Reshaping a nanobody against a bacterial DUF1491 protein

The target was a bacterial protein of the DUF1491 family, possibly a single domain of it: MSDRLPVHIQIDAVLKKCTESGVFFYVPQRGDPHTGTILLKVSDTKGQCKLLSQMRDMDDNLTWFNVLGADIVADADADSYITQSKNIDPDQWIIEIEDASLQNPFDLG

The starting binder was a nanobody of 113 residues: QVQLQESGGGLVQAGGSLRLSCAASGNTISNYTMGWYRQAPGKEREFVAAITPSGNTYYADSVKGRFTISRDNAKNTVYLQMNSLKPEDTAVYYCASRPGFYWGQGTQVTVSS

Computed backbone of the complex, before any changes:
Amino acid sequence: MSDRLPVHIQIDAVLKKCTESGVFFYVPQRGDPHTGTILLKVSDTKGQCKLLSQMRDMDDNLTWFNVLGADIVADADADSYITQSKNIDPDQWIIEIEDASLQNPFDLG
Amino acid sequence: QVQLQESGGGLVQAGGSLRLSCAASGNTISNYTMGWYRQAPGKEREFVAAITPSGNTYYADSVKGRFTISRDNAKNTVYLQMNSLKPEDTAVYYCASRPGFYWGQGTQVTVSS
């Protein structure tokens, strides 16, 4: 079956695992519960982060994309992008994670 | 909406230089992260360089030290200075703005050995 999981269910499952693992997160913007895209910041709390968006590739598979191009960016650059993105796309989910290892909790398996 | 138009591509010998320009219209780029991406035949589009509203720059490892991205907000234009060009740099180069993922049409860069 090729039916897609509503994005809010994916988010809820991942954030529950973050809670169980003691990983701090918050959700500055809730998006469309079924089809919203995810903008994810993973901060090392030391001024650096990853800024990622979940997108469909050419084969219709969900993949993670470095939004500013580079794998590691300054927190200030990510925060500026997030602020502007809120003004553009209300359907987008925005999620922030604090994790010194810079792991993407959505892409662990 | 932002419209992006690249220029400055062409044929150059290895070791040479080119400067790409990306003129933006429809909105000011001062609050956008502007970037360059490239795509060689048969390959996925890859990141080359980005410049943020604060002026911070980011580069792919393959071009670091050879390419320089810059921005002139008064002219609403982004540049990519490409030095020490290699045949591996041959690709169509695209300008992009973020957020919103606005793309230009691309300009061909061909580096002959």
């Amino acid at each position: 079956m090729s039916d897609r999981l509503p994005v809010h269910i994916q988010i809820d499952a991942v954030l529950k695992k973050c809670t169980e693992s003691g990983v701090f997160f918050y959700v500055p913007q809730r998006g469309d519960p079924h089809t919203g895209t995810i903008l994810l910041k993973v901060s090392d709390t030391k001024g650096q982060c990853k800024l990622l968006s979940q997108m469909r590739d050419m084969d219709d598979n969900l993949t993670w994309f470095n939004v500013l191009g580079a794998d590691i960016v300054a927190d200030a650059d990510a925060d500026s992008y997030i602020t502007q993105s809120k003004n553009i796309d209300p359907d987008q989910w925005i999620i922030e994670i604090e994790d010194a290892s810079l792991q993407n909790p959505f892409d662990l398996g | 909406q932002v419209q992006l138009q690249e220029s400055g591509g062409g044929l150059v010998q290895a070791g040479g230089s080119l400067r790409l320009s990306c003129a933006a219209s429809g909105n000011t780029i001062s609050n956008y992260t502007m970037g360059w991406y490239r795509q060689a035949p048969g390959k996925e589009r890859e990141f080359v360089a980005a410049i943020t509203p604060s002026g911070n720059t980011y580069y792919a490892d393959s071009v670091k030290g050879r390419f320089t991205i810059s921005r002139d907000n008064a002219k609403n234009t982004v540049y990519l200075q490409m030095n020490s060009l290699k045949p591996e740099d041959t690709a169509v180069y695209y300008c992009a703005s973020r957020p919103g993922f606005y793309w230009g049409q691309g300009t061909q860069v061909t580096v002959s050995s």

The site on the target took in strand residues such as Met55 and Phe65, a loop running from Val67 to Ala74, and helical positions including Asp77, Tyr81, Gln84 and Ile88. The nanobody met it with all three of its binding loops, CDR1 to CDR3, and part of its framework. Residues are numbered sequentially along each chain, not by an antibody scheme.

All structures and binding effects here were predicted from computer models of the interface, and none was measured. A script chose the substitutions, and each variant was built on and compared with the baseline, the best design up to that point.

The first variant put methionine in place of Asn56, isoleucine in place of Tyr58 and glycine in place of Phe101. In CDR2, Asn56 and Tyr58 both hydrogen-bonded to the target's Asp77, and Tyr58 also lay against Ala70 and Val73 and bonded to the backbone of Ala74. Phe101, in CDR3, rested on the target's Phe65. This variant probably bound far less strongly, and it had no reliable modelled pose. Losing polar partners for Asp77 may have mattered, but the blame could not be assigned to any one substitution.

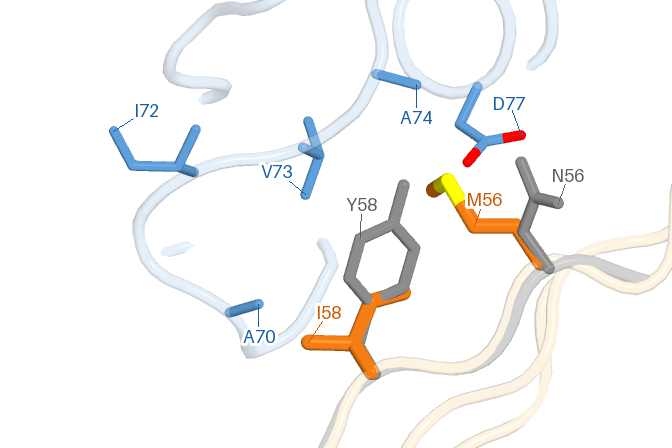
Isoleucine 58 and methionine 56 laid onto the earlier pose near the target's Val73 and Asp77, with old side chains gray, new ones orange and target residues blue. Only one of the repeated predictions is pictured each time, with dashes for its possible hydrogen bonds; some don't hold up in repeat predictions, and the text doesn't count them.

Next came leucine alone in place of Tyr58, the residue spanning the target's loop and Asp77. The predicted outcome was a large loss of affinity, with no dependable placement of the binder. Leucine is hydrophobic but shorter and has no hydroxyl, which suggested that a greasy side chain was not enough here.

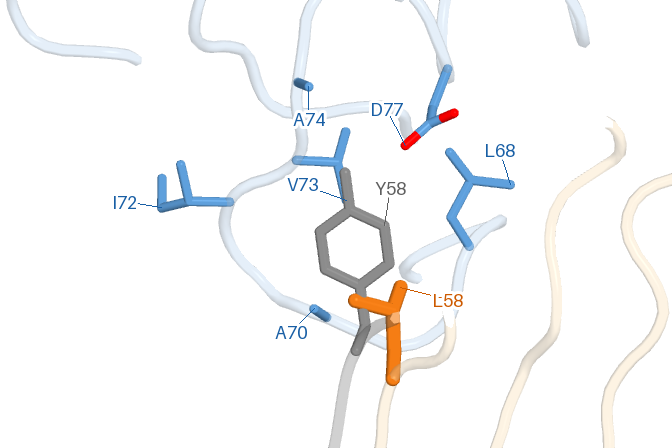
Leucine in place of Tyr58, with the target's Ala70, Val73, Ala74 and Asp77.

Tyrosine in place of Phe101 added a hydroxyl to the ring that lay on the target's Phe65. In the model, this neither clearly helped nor hurt binding, and the baseline was kept. The tyrosine only grazed the target's Ser53, Tyr81 and Gln92, so the hydroxyl apparently found little to do.

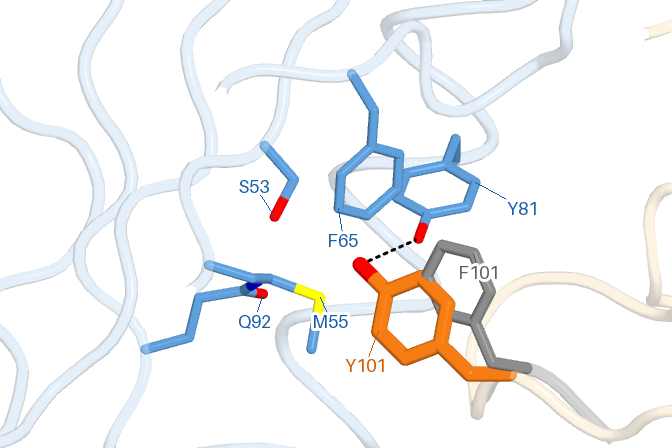
Tyrosine in place of Phe101, with the target's Ser53, Phe65, Tyr81 and Gln92.

Also in CDR3, lysine went in place of Pro99, which sat against the target's helix at Tyr81, Gln84, Ser85 and Ile88. The modelled complex seemed far more loosely bound, and its arrangement was uncertain. Proline offers a compact nonpolar ring and restricts the backbone, and a long, charged lysine would supply neither feature.

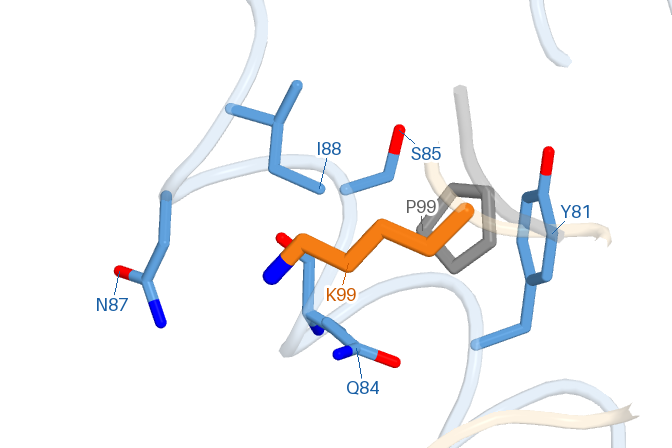
Lysine in place of Pro99, laid onto the earlier pose beside the target's Tyr81, Gln84 and Ile88.

One position earlier, glutamate went in place of Arg98, which touched the target's Val67 and hydrogen-bonded to its backbone. The substitution seemed highly unfavorable to predicted binding, and no convincing pose emerged. Glutamate is shorter and cannot donate a hydrogen bond, and its negative charge may have suited the largely nonpolar surroundings poorly.

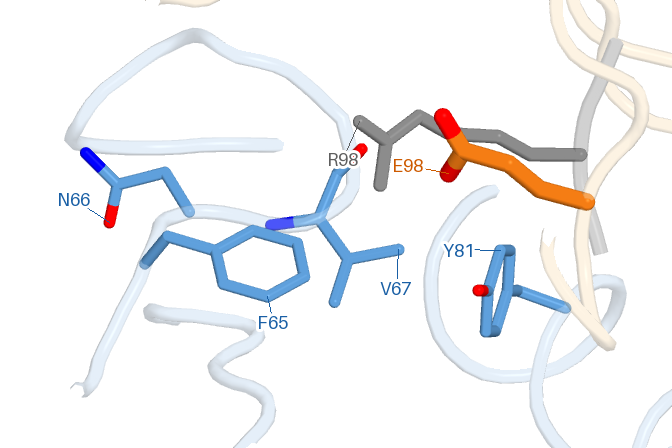
Glutamate in place of Arg98, with the target's Phe65, Val67 and Tyr81.

Back in CDR2, serine went in place of Asn56, which both pressed against the target's Asp77 and hydrogen-bonded to it. This variant was predicted to bind more strongly and became the baseline. Serine kept the hydrogen bond without the packing contact. A small hydroxyl may have served the carboxylate with less crowding than an amide did.

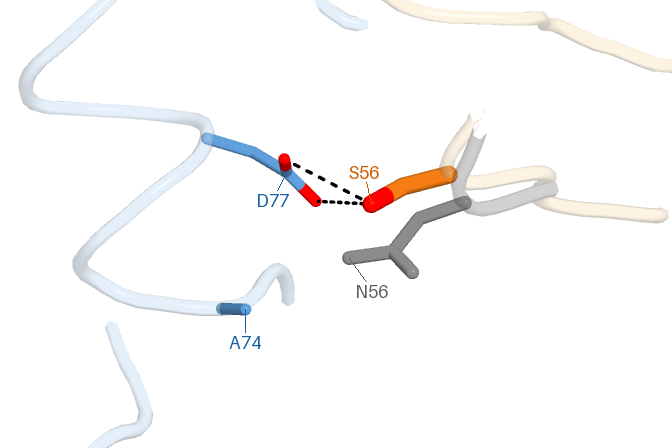
Serine in place of Asn56, with the target's Ala74 and Asp77.

Phenylalanine was then tried in place of that Ser56, the new partner of the target's Asp77. The prediction was a steep loss of affinity, with no settled pose. The bulky ring could not replace the hydrogen bond that asparagine and serine had both made, and it may have crowded the aspartate.

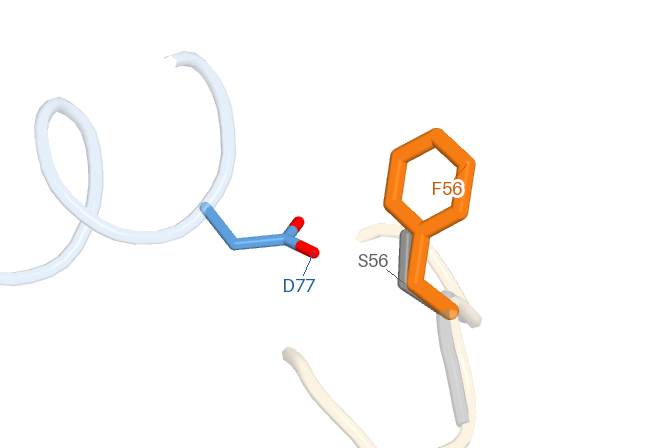
Phenylalanine in place of Ser56, laid onto the earlier pose beside the target's Asp77.

Aspartate in place of Tyr58 exchanged the ring lying on the target's Ala70, Val73 and Asp77 for a short acid. This badly hurt computed binding and left the binder's position unresolved. The ring's nonpolar surface was gone, and a negative charge near Asp77 would probably be repelled.

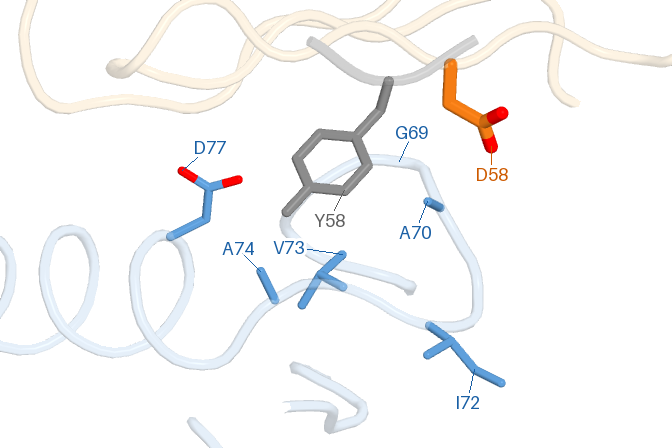
Aspartate in place of Tyr58, with the target's Ala70, Val73, Ala74 and Asp77.

Glutamine went in place of Pro99, which in this baseline touched the target's Tyr81, Gln84 and Ile88. The predicted complex looked much looser and had no trustworthy geometry. Since glutamine is neutral, lysine's charge was unlikely to be the whole problem at this position.

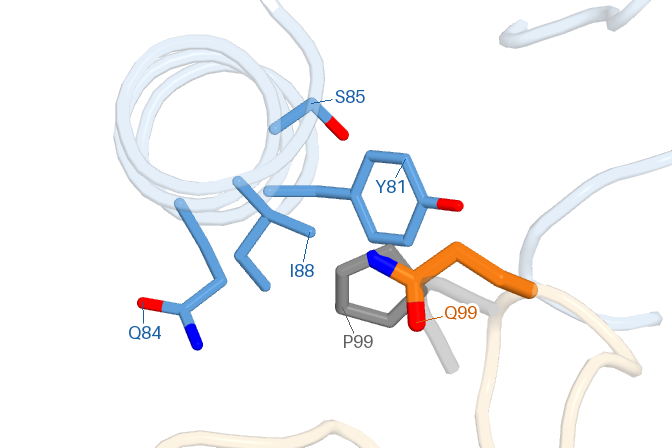
Glutamine in place of Pro99, laid onto the earlier pose beside the target's Tyr81, Gln84 and Ile88.

Alanine in place of Pro99 presented a small nonpolar side chain to the same stretch of target helix. It appeared strongly unfavorable to modelled binding, again without a reliable pose. Being small and nonpolar was evidently insufficient, pointing to proline's ring shape or its hold on the CDR3 backbone.

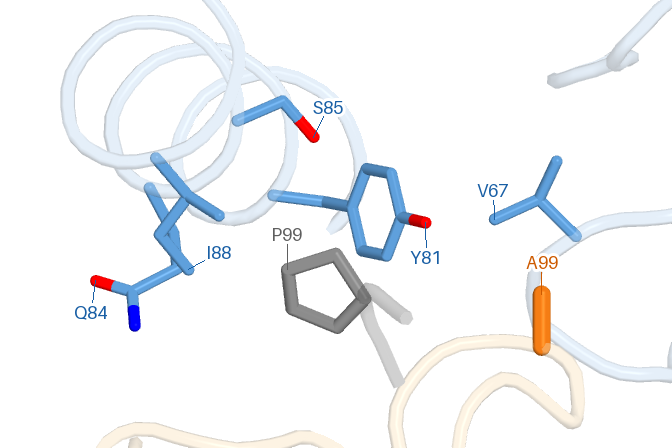
Alanine in place of Pro99, laid onto the earlier pose beside the target's Tyr81, Gln84 and Ile88.

Tyrosine in place of Phe101 came up again, now in the Ser56 baseline, where the phenylalanine had no consistent contact with the target. This variant was expected to bind far less strongly. The pose shifted, with Tyr101 lying against the target's Asp89 and hydrogen-bonding to Gln92. The binder's Tyr58 gained contact with Leu68 and its Arg98 bonded to Ser85, but Pro99 lost Tyr81 and Gln84, and the binder's Glu44 came near the target's like-charged Asp57. The new contacts apparently did not repay those costs, and a substitution that had looked neutral fared differently in a slightly different binder.

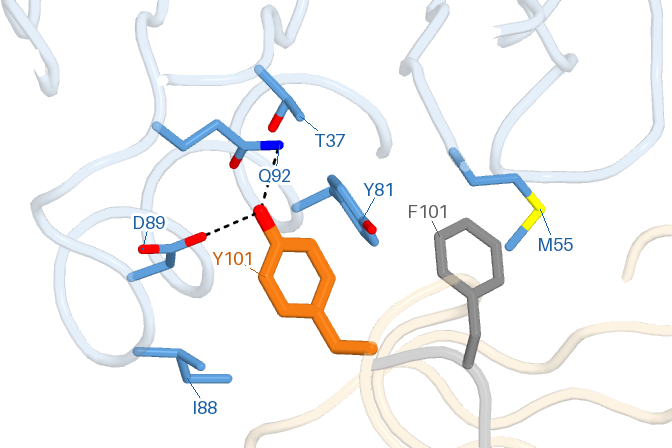
Tyrosine in place of Phe101, with the target's Tyr81, Asp89 and Gln92.

In CDR1, asparagine went in place of Tyr32, which only brushed the target's Gln84 and Ile88. The predicted result was a gain of affinity, and this became the baseline. Asn32 hydrogen-bonded to Gln84. Amides can both donate and accept hydrogen bonds, so the shorter side chain probably matched the glutamine better than a loosely engaged ring had.

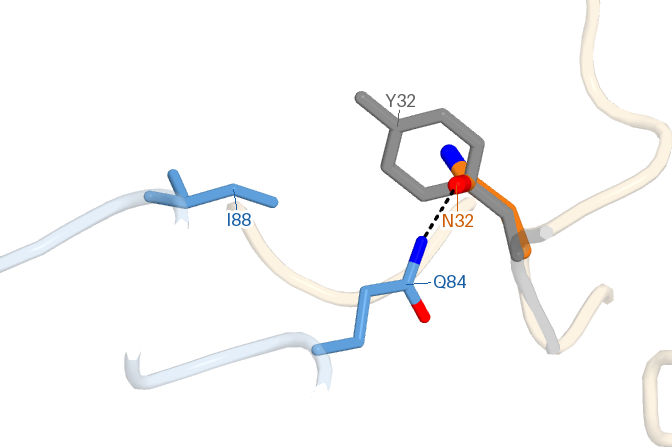
Asparagine in place of Tyr32, with the target's Gln84 and Ile88.

Next door, valine went in place of Thr33, which rested on the target's Leu68. This sharply hurt predicted binding, and the model gave no firm pose. The contacts did not explain it, since valine is nearly the same shape as threonine and would seem to suit a leucine neighbor.

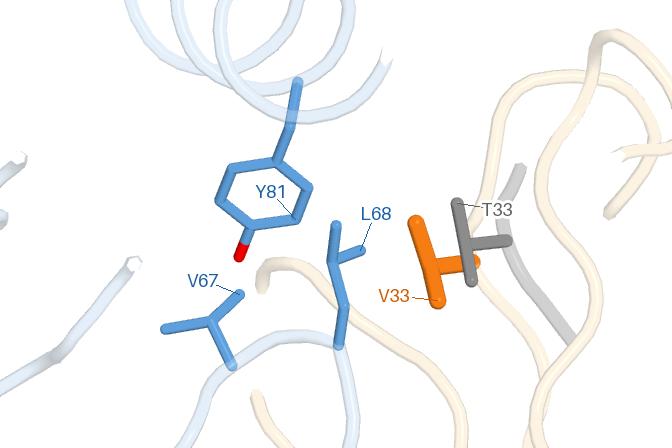
Valine in place of Thr33, with the target's Val67, Leu68 and Tyr81.

The following variant combined leucine in place of Ile29, valine in place of Thr33 and phenylalanine in place of Arg98. Ile29, in CDR1, had no regular target contact, and Thr33 touched Leu68. Arg98 lay against the target's Val67 and Tyr81 and bonded to the Val67 backbone. The modelled complex seemed more tightly bound, and all three substitutions were carried forward.

Leu29 likewise made no lasting contact, while Val33 touched both Leu68 and Tyr81. Phe98 gave up the backbone bond and settled against Phe65 and Tyr81, and the binder's Tyr37 and Trp103 also gained contact with Phe65. A more continuous hydrophobic and aromatic patch was a plausible explanation, though no single substitution could be credited. Valine at 33 had fared badly alone, so its effect seemed to depend on its company.

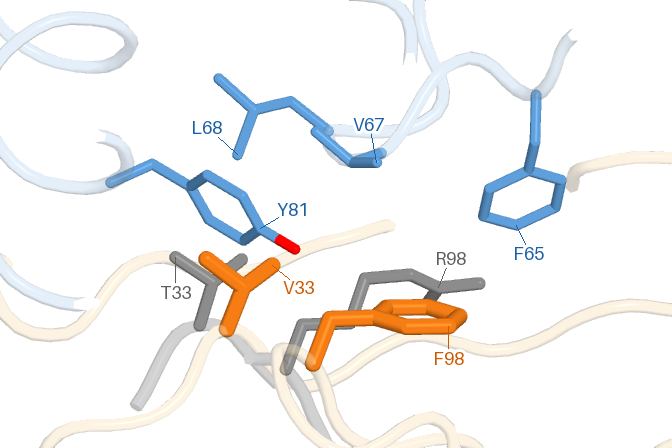
Phenylalanine in place of Arg98 and valine in place of Thr33, with the target's Phe65, Leu68 and Tyr81.

Serine then went in place of Tyr58, which still covered the target's Ala70 and Val73 and bonded to Ala74 and Asp77. In this baseline, the substitution appeared very unfavorable to computed binding, and no stable placement was found. Serine retained a hydroxyl but presumably lacked the reach. Together with leucine and aspartate, it suggested that the position needed both the ring and the hydroxyl at its tip.

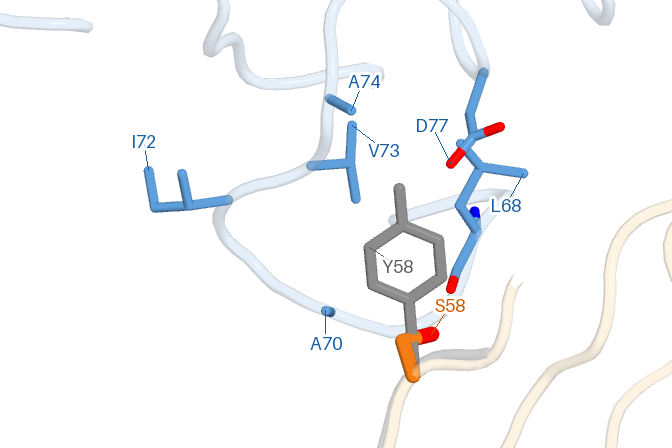
Serine in place of Tyr58, laid onto the earlier pose beside the target's Ala70, Val73, Ala74 and Asp77.

In CDR1, threonine went in place of Asn31, which made only glancing contact with the target's Gln84. The variant was predicted to bind more strongly and became the baseline. Thr31 touched Gln84 just as lightly, so the contacts offered no explanation for the gain.

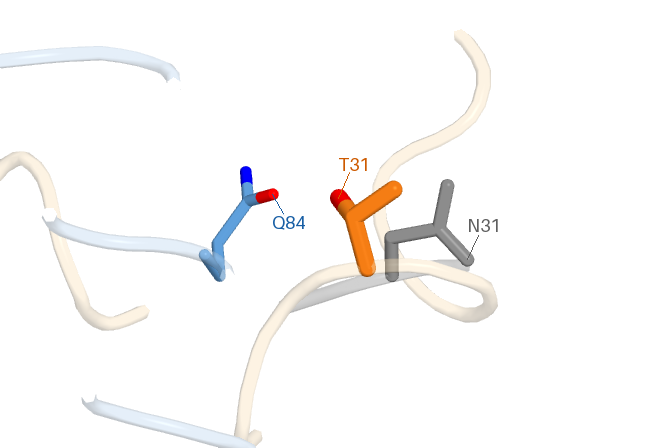
Threonine in place of Asn31, with the target's Gln84.

Valine in place of Phe98 changed the side chain lying against the target's Phe65 and Tyr81. The computed outcome was a large loss of affinity, with the pose left in doubt. Arginine and phenylalanine had both reached Tyr81, and valine, although hydrophobic, was probably too short to fill that space.

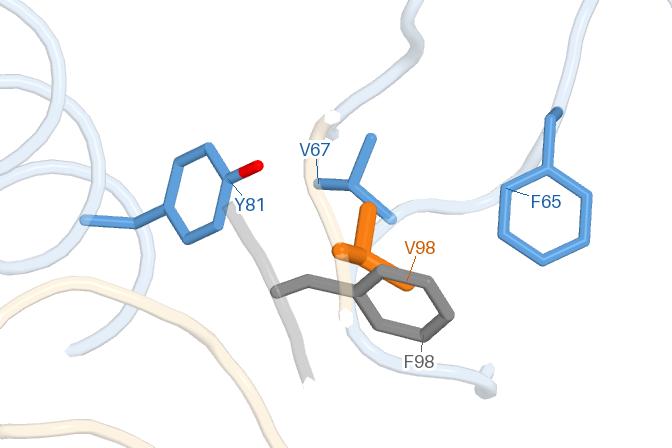
Valine in place of Phe98, with the target's Phe65, Val67 and Tyr81.

Glutamine in place of Pro99 was tried in this baseline too, where the proline still met the target's Tyr81, Gln84 and Ile88. It severely hurt predicted binding and produced no credible pose. The changes around it had apparently not relaxed the need for proline.

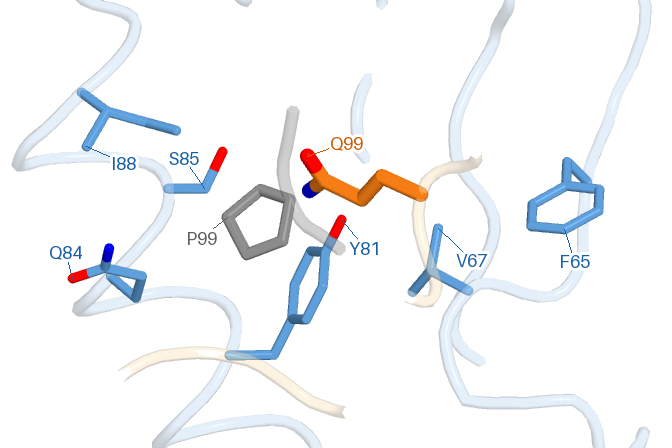
Glutamine in place of Pro99, laid onto the earlier pose beside the target's Tyr81, Gln84 and Ile88.

The best design overall carried Leu29, Thr31, Asn32, Val33, Ser56 and Phe98. It was predicted to bind far better than the starting nanobody, with a well-defined modelled interface.

Its sequence was: QVQLQESGGGLVQAGGSLRLSCAASGNTLSTNVMGWYRQAPGKEREFVAAITPSGSTYYADSVKGRFTISRDNAKNTVYLQMNSLKPEDTAVYYCASFPGFYWGQGTQVTVSS

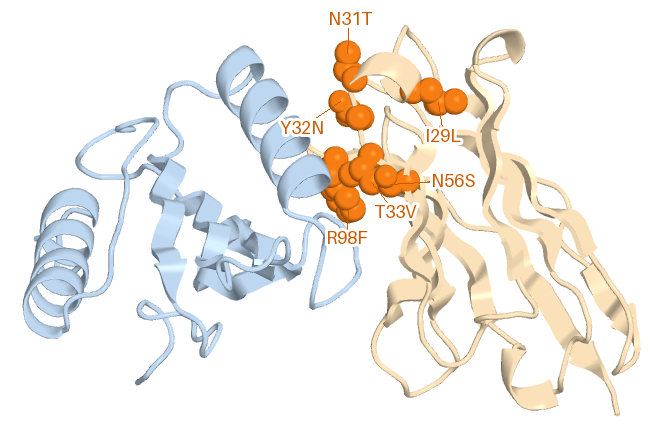
The whole final complex, with the target pale blue, the binder pale orange and the side chains that differ from the start as orange spheres.

For this target, the predictions favored a hydrophobic center flanked by well-placed hydrogen bonds. On one side, the binder's Tyr58 covered the target's Ala70 and Val73 while bonding to Asp77 and the Ala74 backbone, and a small hydrogen-bond donor at 56, best as serine, also served Asp77. On the other, Pro99 fitted against the target's Tyr81, Gln84 and Ile88, and an amide at 32 paired with Gln84. Between them, the preferred arrangement had a large ring at 98 against the target's Phe65 and Tyr81, with Val33 on Leu68 and Tyr81, and Phe101 on Met55, Phe65 and Val67. The framework's Tyr37 and Phe47 added contacts with the target's Phe65 and Gly69.

The predictions argued against every tested replacement of Tyr58 or Pro99, a bulky nonpolar residue at 56, and a short or acidic one at 98. Tyrosine at 101 was neutral at best, and valine at 33 was favored only together with Leu29 and Phe98.